User: The target is a Rap1a immunity protein domain-containing protein from Alphaproteobacteria.

Target sequence: MRKTLIFTLAAMGLATVAAADSHMASGYSAKDLLQPCFDADNDARDGIFAEIECEQYMLGFVGALKAAGAMDGICLPEQNVADEVRWSYMRWIHESYTARTKLAAEDAVFGSLKDNFGCSN

Starting binder: MSDEKLLRYYDRFMKKYPNIPEFRKMAERFLKRASSGGDISLKDLSFFLFRAAYLMGDEEFIDELMEEFDD

Backbone model:
Amino acid sequence: MRKTLIFTLAAMGLATVAAADSHMASGYSAKDLLQPCFDADNDARDGIFAEIECEQYMLGFVGALKAAGAMDGICLPEQNVADEVRWSYMRWIHESYTARTKLAAEDAVFGSLKDNFGCSN
Amino acid sequence: MSDEKLLRYYDRFMKKYPNIPEFRKMAERFLKRASSGGDISLKDLSFFLFRAAYLMGDEEFIDELMEEFDD
């Protein structure tokens, strides 16, 4: 009886871990990232700070993908990478706004990179 | 989304924000190309309006527009 209770608790722990992997991250969302990416075009505001926030997020994410060897199938432009990725992201969110604004920012950026900068061309 | 729906949103935006010269000029160029048989996609016209609404910070307009576009 005591050994059976121990095995039951272990099975419950494994199920808990699997469930945790299936929910969206509660951090920085695709909608949170979208705002500074648009505000970067606003000369009448702190557009420079918004541009830095958006583009440094994009470049940092790309740098992490490269370091992890996770750039397979993604071919970025040779010039204006940050600006091209920013515009592609805004267009990508617009294509399916309701669904894509609910993603975590990292999942949205990765999805945008795969969809907009595929190497198959 | 239909041409008629998108044109209604363009008209509403221009009435709400009549003092945005760059948007008015760009919207007129898009509408002229569309009416003359140009190959401007509804997706591109929708994106331009979406971007303009974001620059104005008009979340209610954005939500209404994208509710129609996503459907």

Reply: All structures and effects on binding described here are computer predictions, not laboratory measurements.

User: What happens when binder Tyr54 goes to Met in helix 3 and Asp70 to Glu in helix 4?

Reply: The pair is predicted to be beneficial and becomes the running best. Met54 gives up tyrosine's hydrogen bond to target Tyr97 but still lies against Leu34, Gln35 and Phe38, and its backbone bonds to Gln35. The longer Glu70 keeps the hydrogen bonds to target Thr98 and also reaches Ser96 and the Tyr97 backbone. Either mutation could be responsible.

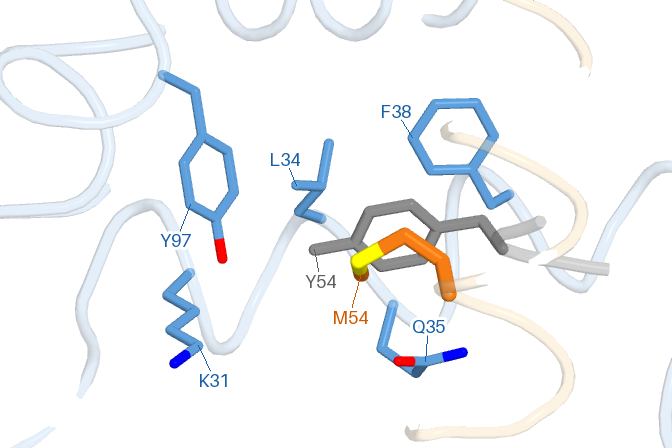
Tyr54 to Met beside target Leu34, Gln35, Phe38 and Tyr97, with the old side chain gray, the new orange and the target blue. Each close-up shows one of several predicted models, with close polar atoms joined by dashes; only those that persist from model to model count as bonds in the text.

User: Next, binder Arg33 to Trp in helix 2 and Ser46 to Val in helix 3?

Reply: Predicted binding is much weaker, and the binder cannot be placed reliably. Arg33 forms salt bridges with target Asp83 and Glu84, while Ser46 hydrogen-bonds to target His94. Neither replacement side chain can do the same job, which may explain the loss.

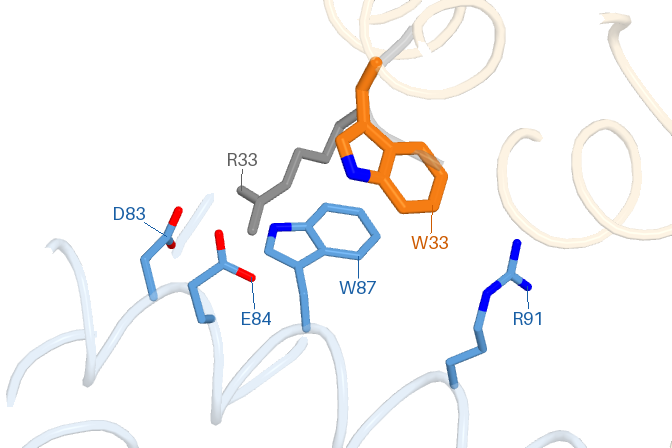
Arg33 to Trp near target Asp83, Glu84 and Trp87.

User: What about binder Asp44 to Trp and Met66 to Leu?

Reply: They are predicted to be severely damaging, leaving the binding position uncertain. Asp44 only grazes target Arg91, whereas Met66, in helix 4, rests against target His94 and Tyr97. Branched leucine may fit there less well, or the bulky tryptophan may be at fault.

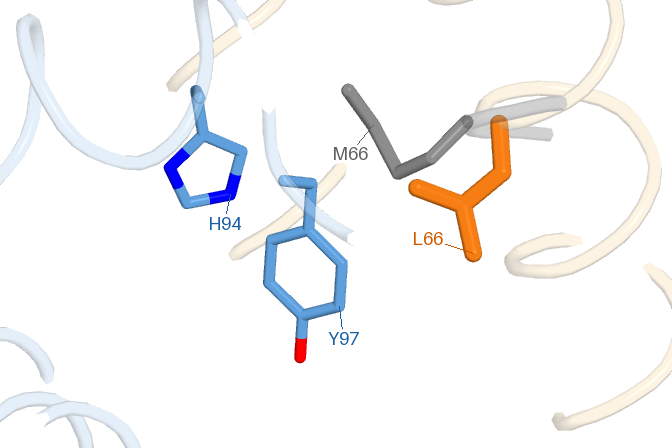
Met66 to Leu beside target His94 and Tyr97.

User: And binder Phe47 to Trp with Phe50 to Leu, both in helix 3?

Reply: This is predicted to be highly deleterious, with no dependable placement. Phe47 nestles among target Phe38, Trp87, Met90, Arg91 and His94, and Phe50 meets Phe38, His94 and Tyr97. Enlarging one ring and removing the other plausibly spoils the fit to this largely aromatic surface.

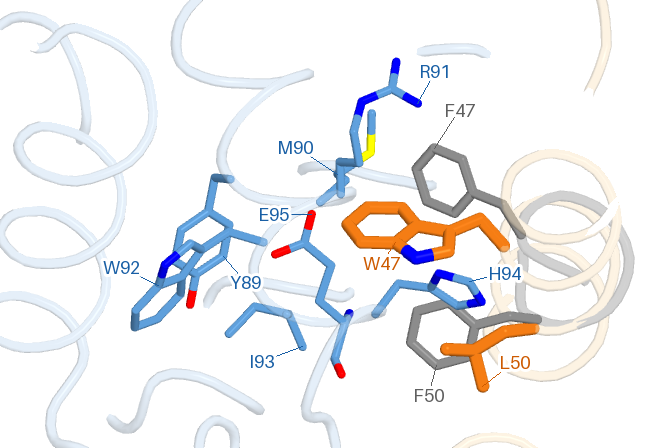
Phe47 to Trp and Phe50 to Leu, overlaid on the earlier pose, near target Met90, Arg91 and His94.

User: How do binder Arg29 to Thr and Glu70 to Arg fare?

Reply: Predicted binding is weaker. Thr29 touches target Trp87 but forfeits arginine's salt bridge with target Asp43. Arg70 merely brushes target Thr98, losing glutamate's hydrogen bonds; arginine's side chain is a donor and cannot stand in for an acceptor. The running best stays.

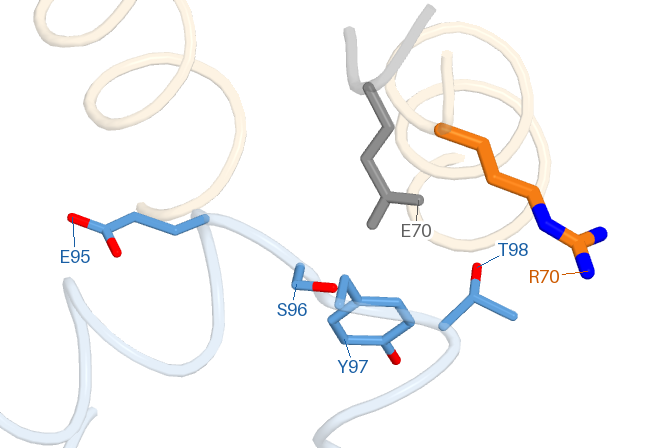
Glu70 to Arg near target Ser96, Tyr97 and Thr98.

User: Suppose binder Asp63 goes to Tyr and Met66 to Trp, both in helix 4?

Reply: The predicted effect is very damaging, and no trustworthy complex emerges. Asp63 hardly reaches target Tyr97, while Met66 fits against both that ring and His94. Two large aromatics may crowd this patch.

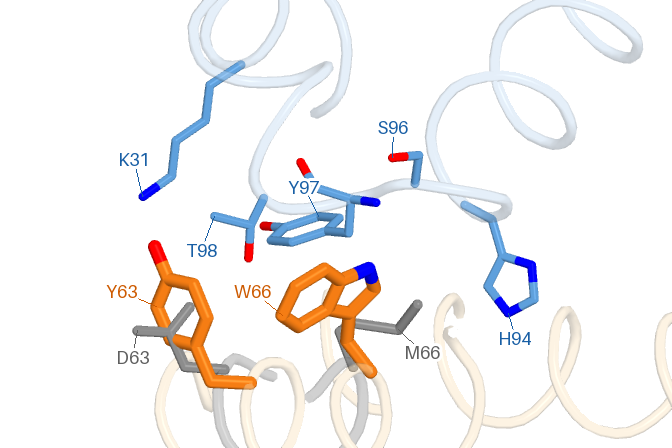
Asp63 to Tyr and Met66 to Trp near target His94, Tyr97 and Thr98.

User: What if binder Met66 to Leu is paired with Ala34 to Leu?

Reply: Predicted binding is far weaker, and the arrangement is unresolved. Ala34, in helix 2, sits against target Trp87, where leucine may lack room. Leu66 again replaces the flexible methionine beside target His94 and Tyr97, so both mutations are suspects.

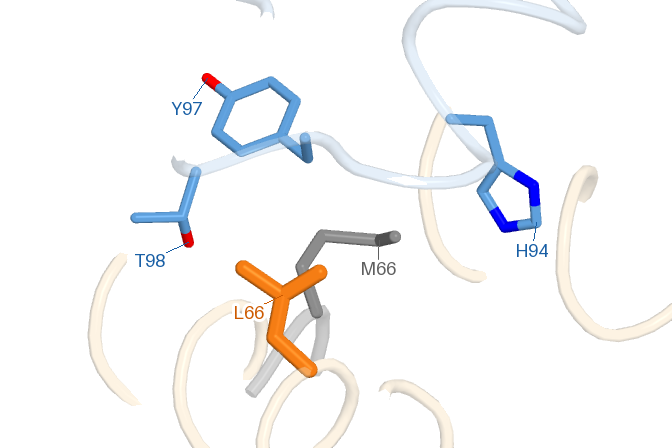
Met66 to Leu near target His94, Tyr97 and Thr98.

User: Now binder Phe23 to Arg, Arg51 to Lys and Leu55 to Ile?

Reply: The trio is predicted to be advantageous and joins the running best. In helix 3, Lys51 keeps arginine's contact with target Phe38, adds Trp87 and forms a salt bridge with Asp41. Ile55 settles against target Phe38 and Asn42, where leucine only skimmed Asp39. Position 23 has no lasting target contact either way. The helix 3 gains may outweigh the contacts that binder Arg29 and Phe30 lose, but no mutation is isolated.

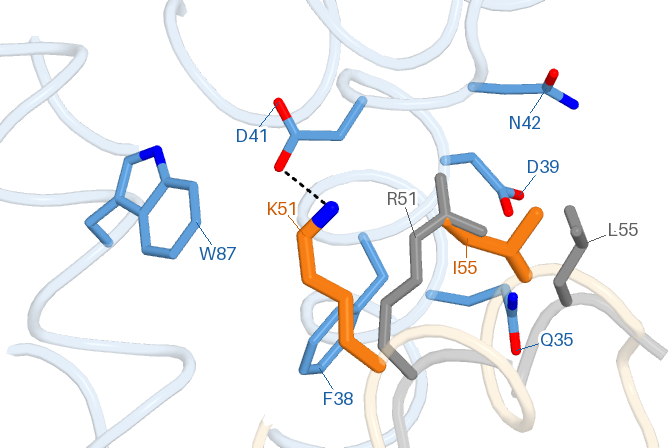
Arg51 to Lys and Leu55 to Ile near target Phe38, Asp41, Asn42 and Trp87.

User: What do binder Ile20 to Ala and Arg29 to Glu do in helix 2?

Reply: They are predicted to be deleterious and are dropped. Neither position holds a consistent target contact before or after, so the contacts explain little, although binder Lys51 loses target Trp87. Alanine might loosen the binder's fold, or glutamate might suit the nearby acidic target loop poorly.

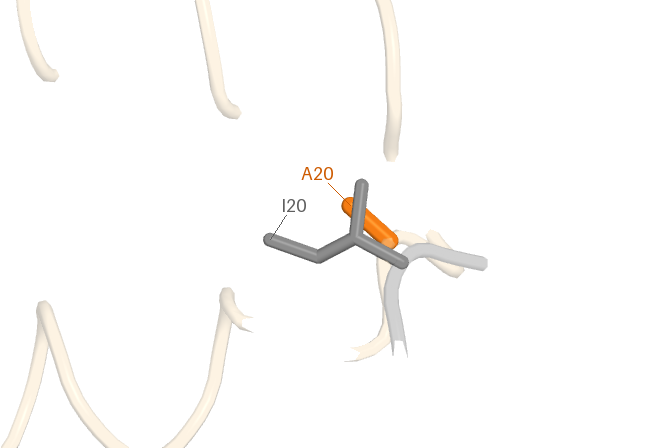
Ile20 to Ala, with no target residue close enough to draw.

User: And binder Phe50 to Tyr with Met66 to Trp?

Reply: Much weaker binding is predicted, with no credible docked position. Both original residues lean on target His94 and Tyr97, and Phe50 also on Phe38. Adding a hydroxyl and a double ring could overfill that shared space.

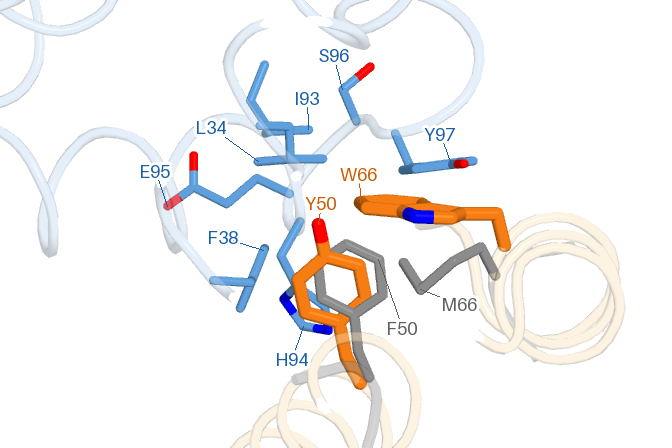
Phe50 to Tyr and Met66 to Trp, overlaid on the earlier pose, near target Phe38, His94 and Tyr97.

User: How about binder Ile55 to Gln and Glu59 to Tyr?

Reply: Predicted binding is weaker, so neither is kept. Gln55 hydrogen-bonds to target Asn42 but leaves Phe38. Tyr59, in helix 4, touches target Lys31 and bonds to Gln35, replacing glutamate's salt bridge with Lys31. The new hydrogen bonds apparently fail to repay the lost nonpolar contact and charge pairing.

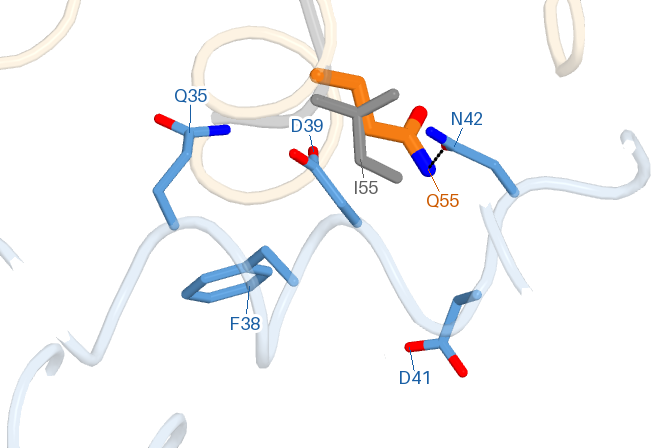
Ile55 to Gln near target Phe38 and Asn42.

User: What comes of binder Lys51 to Arg, Met54 to Ile and Met66 to Gln?

Reply: The combination is predicted to be strongly deleterious, and its placement is unreliable. It disturbs three contact points at once: Lys51 at target Asp41, Met54 at Leu34, Gln35 and Phe38, and Met66 at His94 and Tyr97. Stiffer isoleucine and polar glutamine may be poor substitutes for pliable, nonpolar methionine.

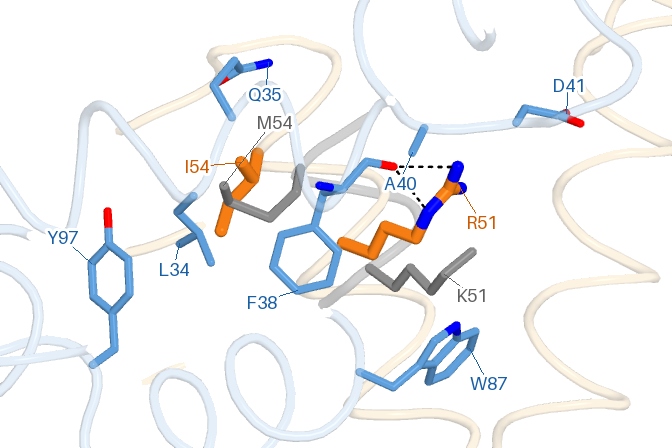
Met54 to Ile and Lys51 to Arg near target Leu34, Gln35, Phe38 and Asp41.

User: What about binder Phe50 to His and Asp63 to Phe?

Reply: Predicted binding is stronger, making this the running best. His50 retains the ring contacts with target Phe38, His94 and Tyr97 and adds a hydrogen bond to His94. Phe63 loses aspartate's faint touch on Tyr97. Elsewhere, binder Arg29 and Arg33 gain salt bridges with target Asp43 and Asp83, and binder Phe30 meets Trp87, while binder Lys51 lets go of Asp41 and Trp87. A compact polar ring seems to suit position 50, though Phe63 may contribute indirectly.

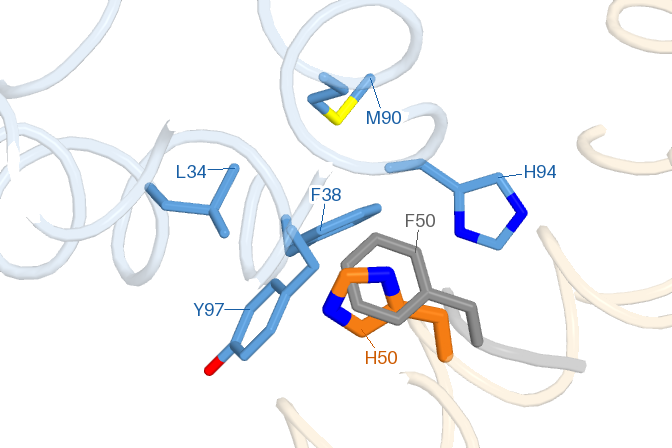
Phe50 to His among target Phe38, His94 and Tyr97.

User: Next, binder Ile40 to Val in a loop and Ile62 to Val in helix 4?

Reply: These are predicted to be very damaging. Position 40 makes no regular target contact, and Val62 still meets target Tyr97, so local contacts don't explain it. Trimming both may shift the binder's helices: round 13's helix 2 gains vanish, although binder Asp44 and Lys51 pick up salt bridges.

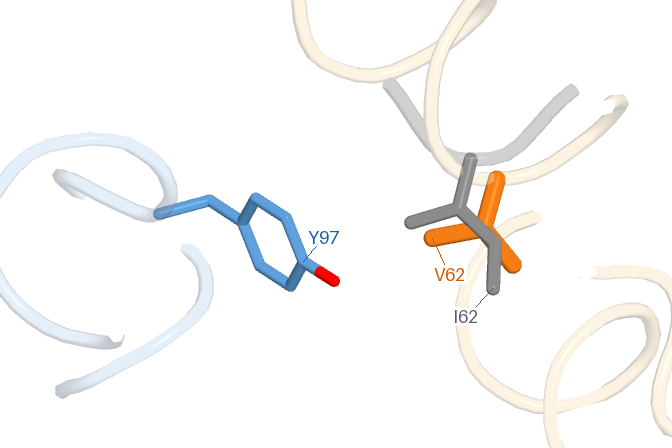
Ile62 to Val beside target Tyr97.

User: And binder Asp3 to Lys in helix 1 with Lys43 to Ser in helix 3?

Reply: Predicted binding is far weaker. Position 3 stays off the interface, and position 43 trades a glancing approach to target His94 and Glu95 for one to Arg91 and His94. The same helix 2 contacts disappear, but why is unclear.

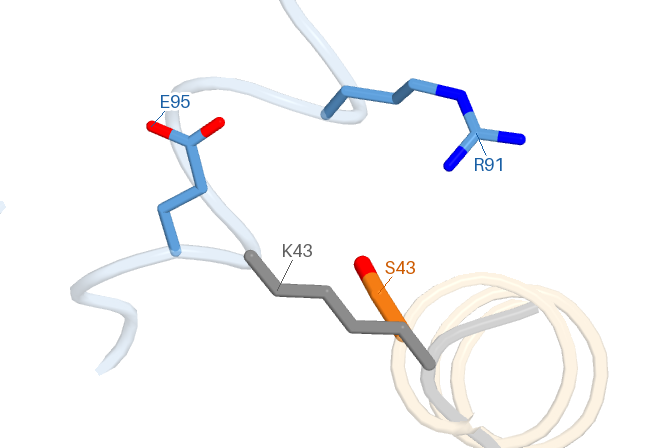
Lys43 to Ser near target Arg91 and Glu95.

User: What if binder Ala34 goes to Leu and Lys51 to Arg?

Reply: A strongly deleterious effect is predicted. Leu34 loses alanine's light contact with target Trp87 and Arg91, and neighboring binder Arg33 loses both salt bridges, perhaps because helix 2 is displaced. Arg51 keeps the hydrogen bonds lysine now makes to the backbone of target Phe38 and Ala40, but approaches the like-charged target Arg86.

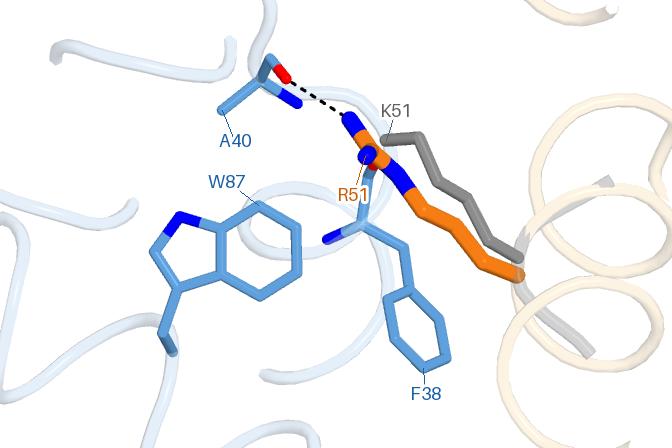
Lys51 to Arg near target Phe38, Ala40 and Trp87.

User: How do binder Leu45 to Gly, Ile62 to Val and Phe69 to Val do?

Reply: Predicted binding is much weaker. Val62 only grazes target Tyr97, where isoleucine sat firmly, and Val69 gains just a faint touch on target His94. Position 45 is off the interface, but glycine could destabilize helix 3.

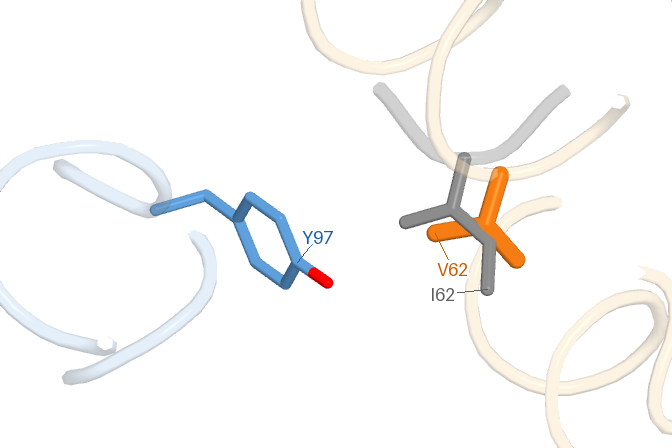
Ile62 to Val near target Tyr97.

User: And binder Ile62 to Val and Phe69 to Val with Ile40 to Val?

Reply: This is predicted to be highly damaging too. Val62 keeps target Tyr97, and the other two positions remain out of steady contact. Binder Phe30 loses target Trp87 and binder Arg33 loses Glu84. Smaller side chains may support the fold less well, though that is only an inference.

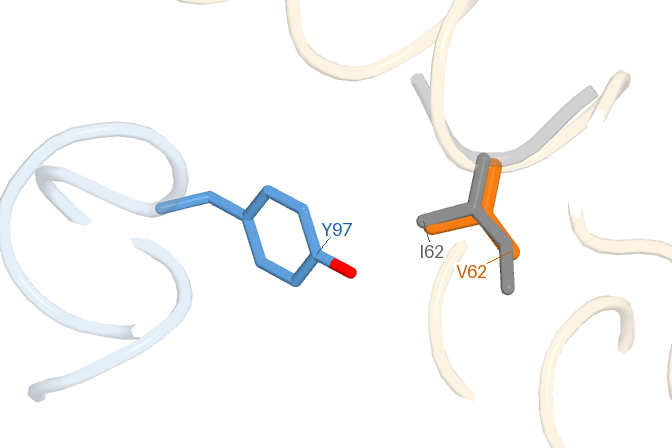
Ile62 to Val with target Tyr97.

User: What about binder Met26 to Arg and Arg33 to Gly, both in helix 2?

Reply: Far weaker binding is predicted. Where methionine only skirted the target's Asp41 to Asp43 loop, Arg26 adds hydrogen bonds and a salt bridge with Asp43. Gly33, however, abandons target Asp83, Glu84 and Trp87 and may weaken the helix, which probably outweighs that gain.

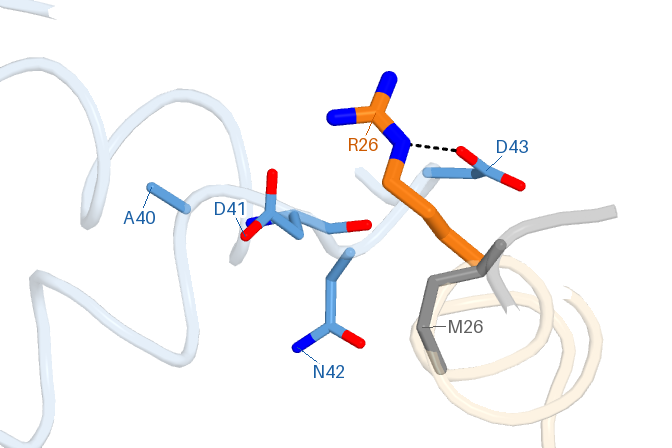
Met26 to Arg beside target Asp41, Asn42 and Asp43.

User: Which design comes out best, and what does this target want?

Reply: The round 13 design, which carries the mutations from rounds 1, 8 and 13. Its predicted binding is far stronger than the starting binder's, and its interface is modelled with confidence.

Final binder: MSDEKLLRYYDRFMKKYPNIPERRKMAERFLKRASSGGDISLKDLSFFLHKAAMIMGDEEFIFELMEEFED

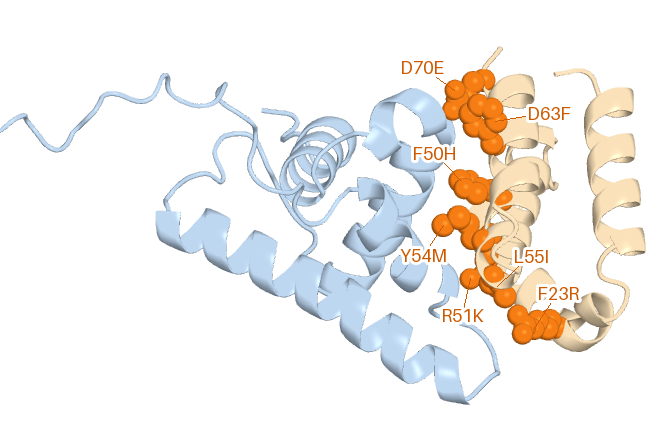
The final complex, with the target pale blue, the binder pale orange and side chains that differ from the start as orange spheres.

The predictions favor a close fit over target Phe38, Trp87, His94 and Tyr97. On the binder, that means aromatic Phe30 and Phe47, a small hydrogen-bonding Ser46, a polar ring in His50, and nonpolar Met54, Ile62 and Met66. Around this center they favor matched polar partners: binder Arg29 for target Asp43, Arg33 for Asp83 and Glu84, Lys51 for the backbone of Phe38 and Ala40, Glu59 for Lys31, and Glu70 for Tyr97 and Thr98.

Since mutations always come in groups, the warnings concern combinations. The predictions disfavor those that replace binder Met66 or Arg33, enlarge Ala34 or Phe47, shorten Ile62, reverse the charge of Glu70, or trim nonpolar residues that may hold the binder's helices together.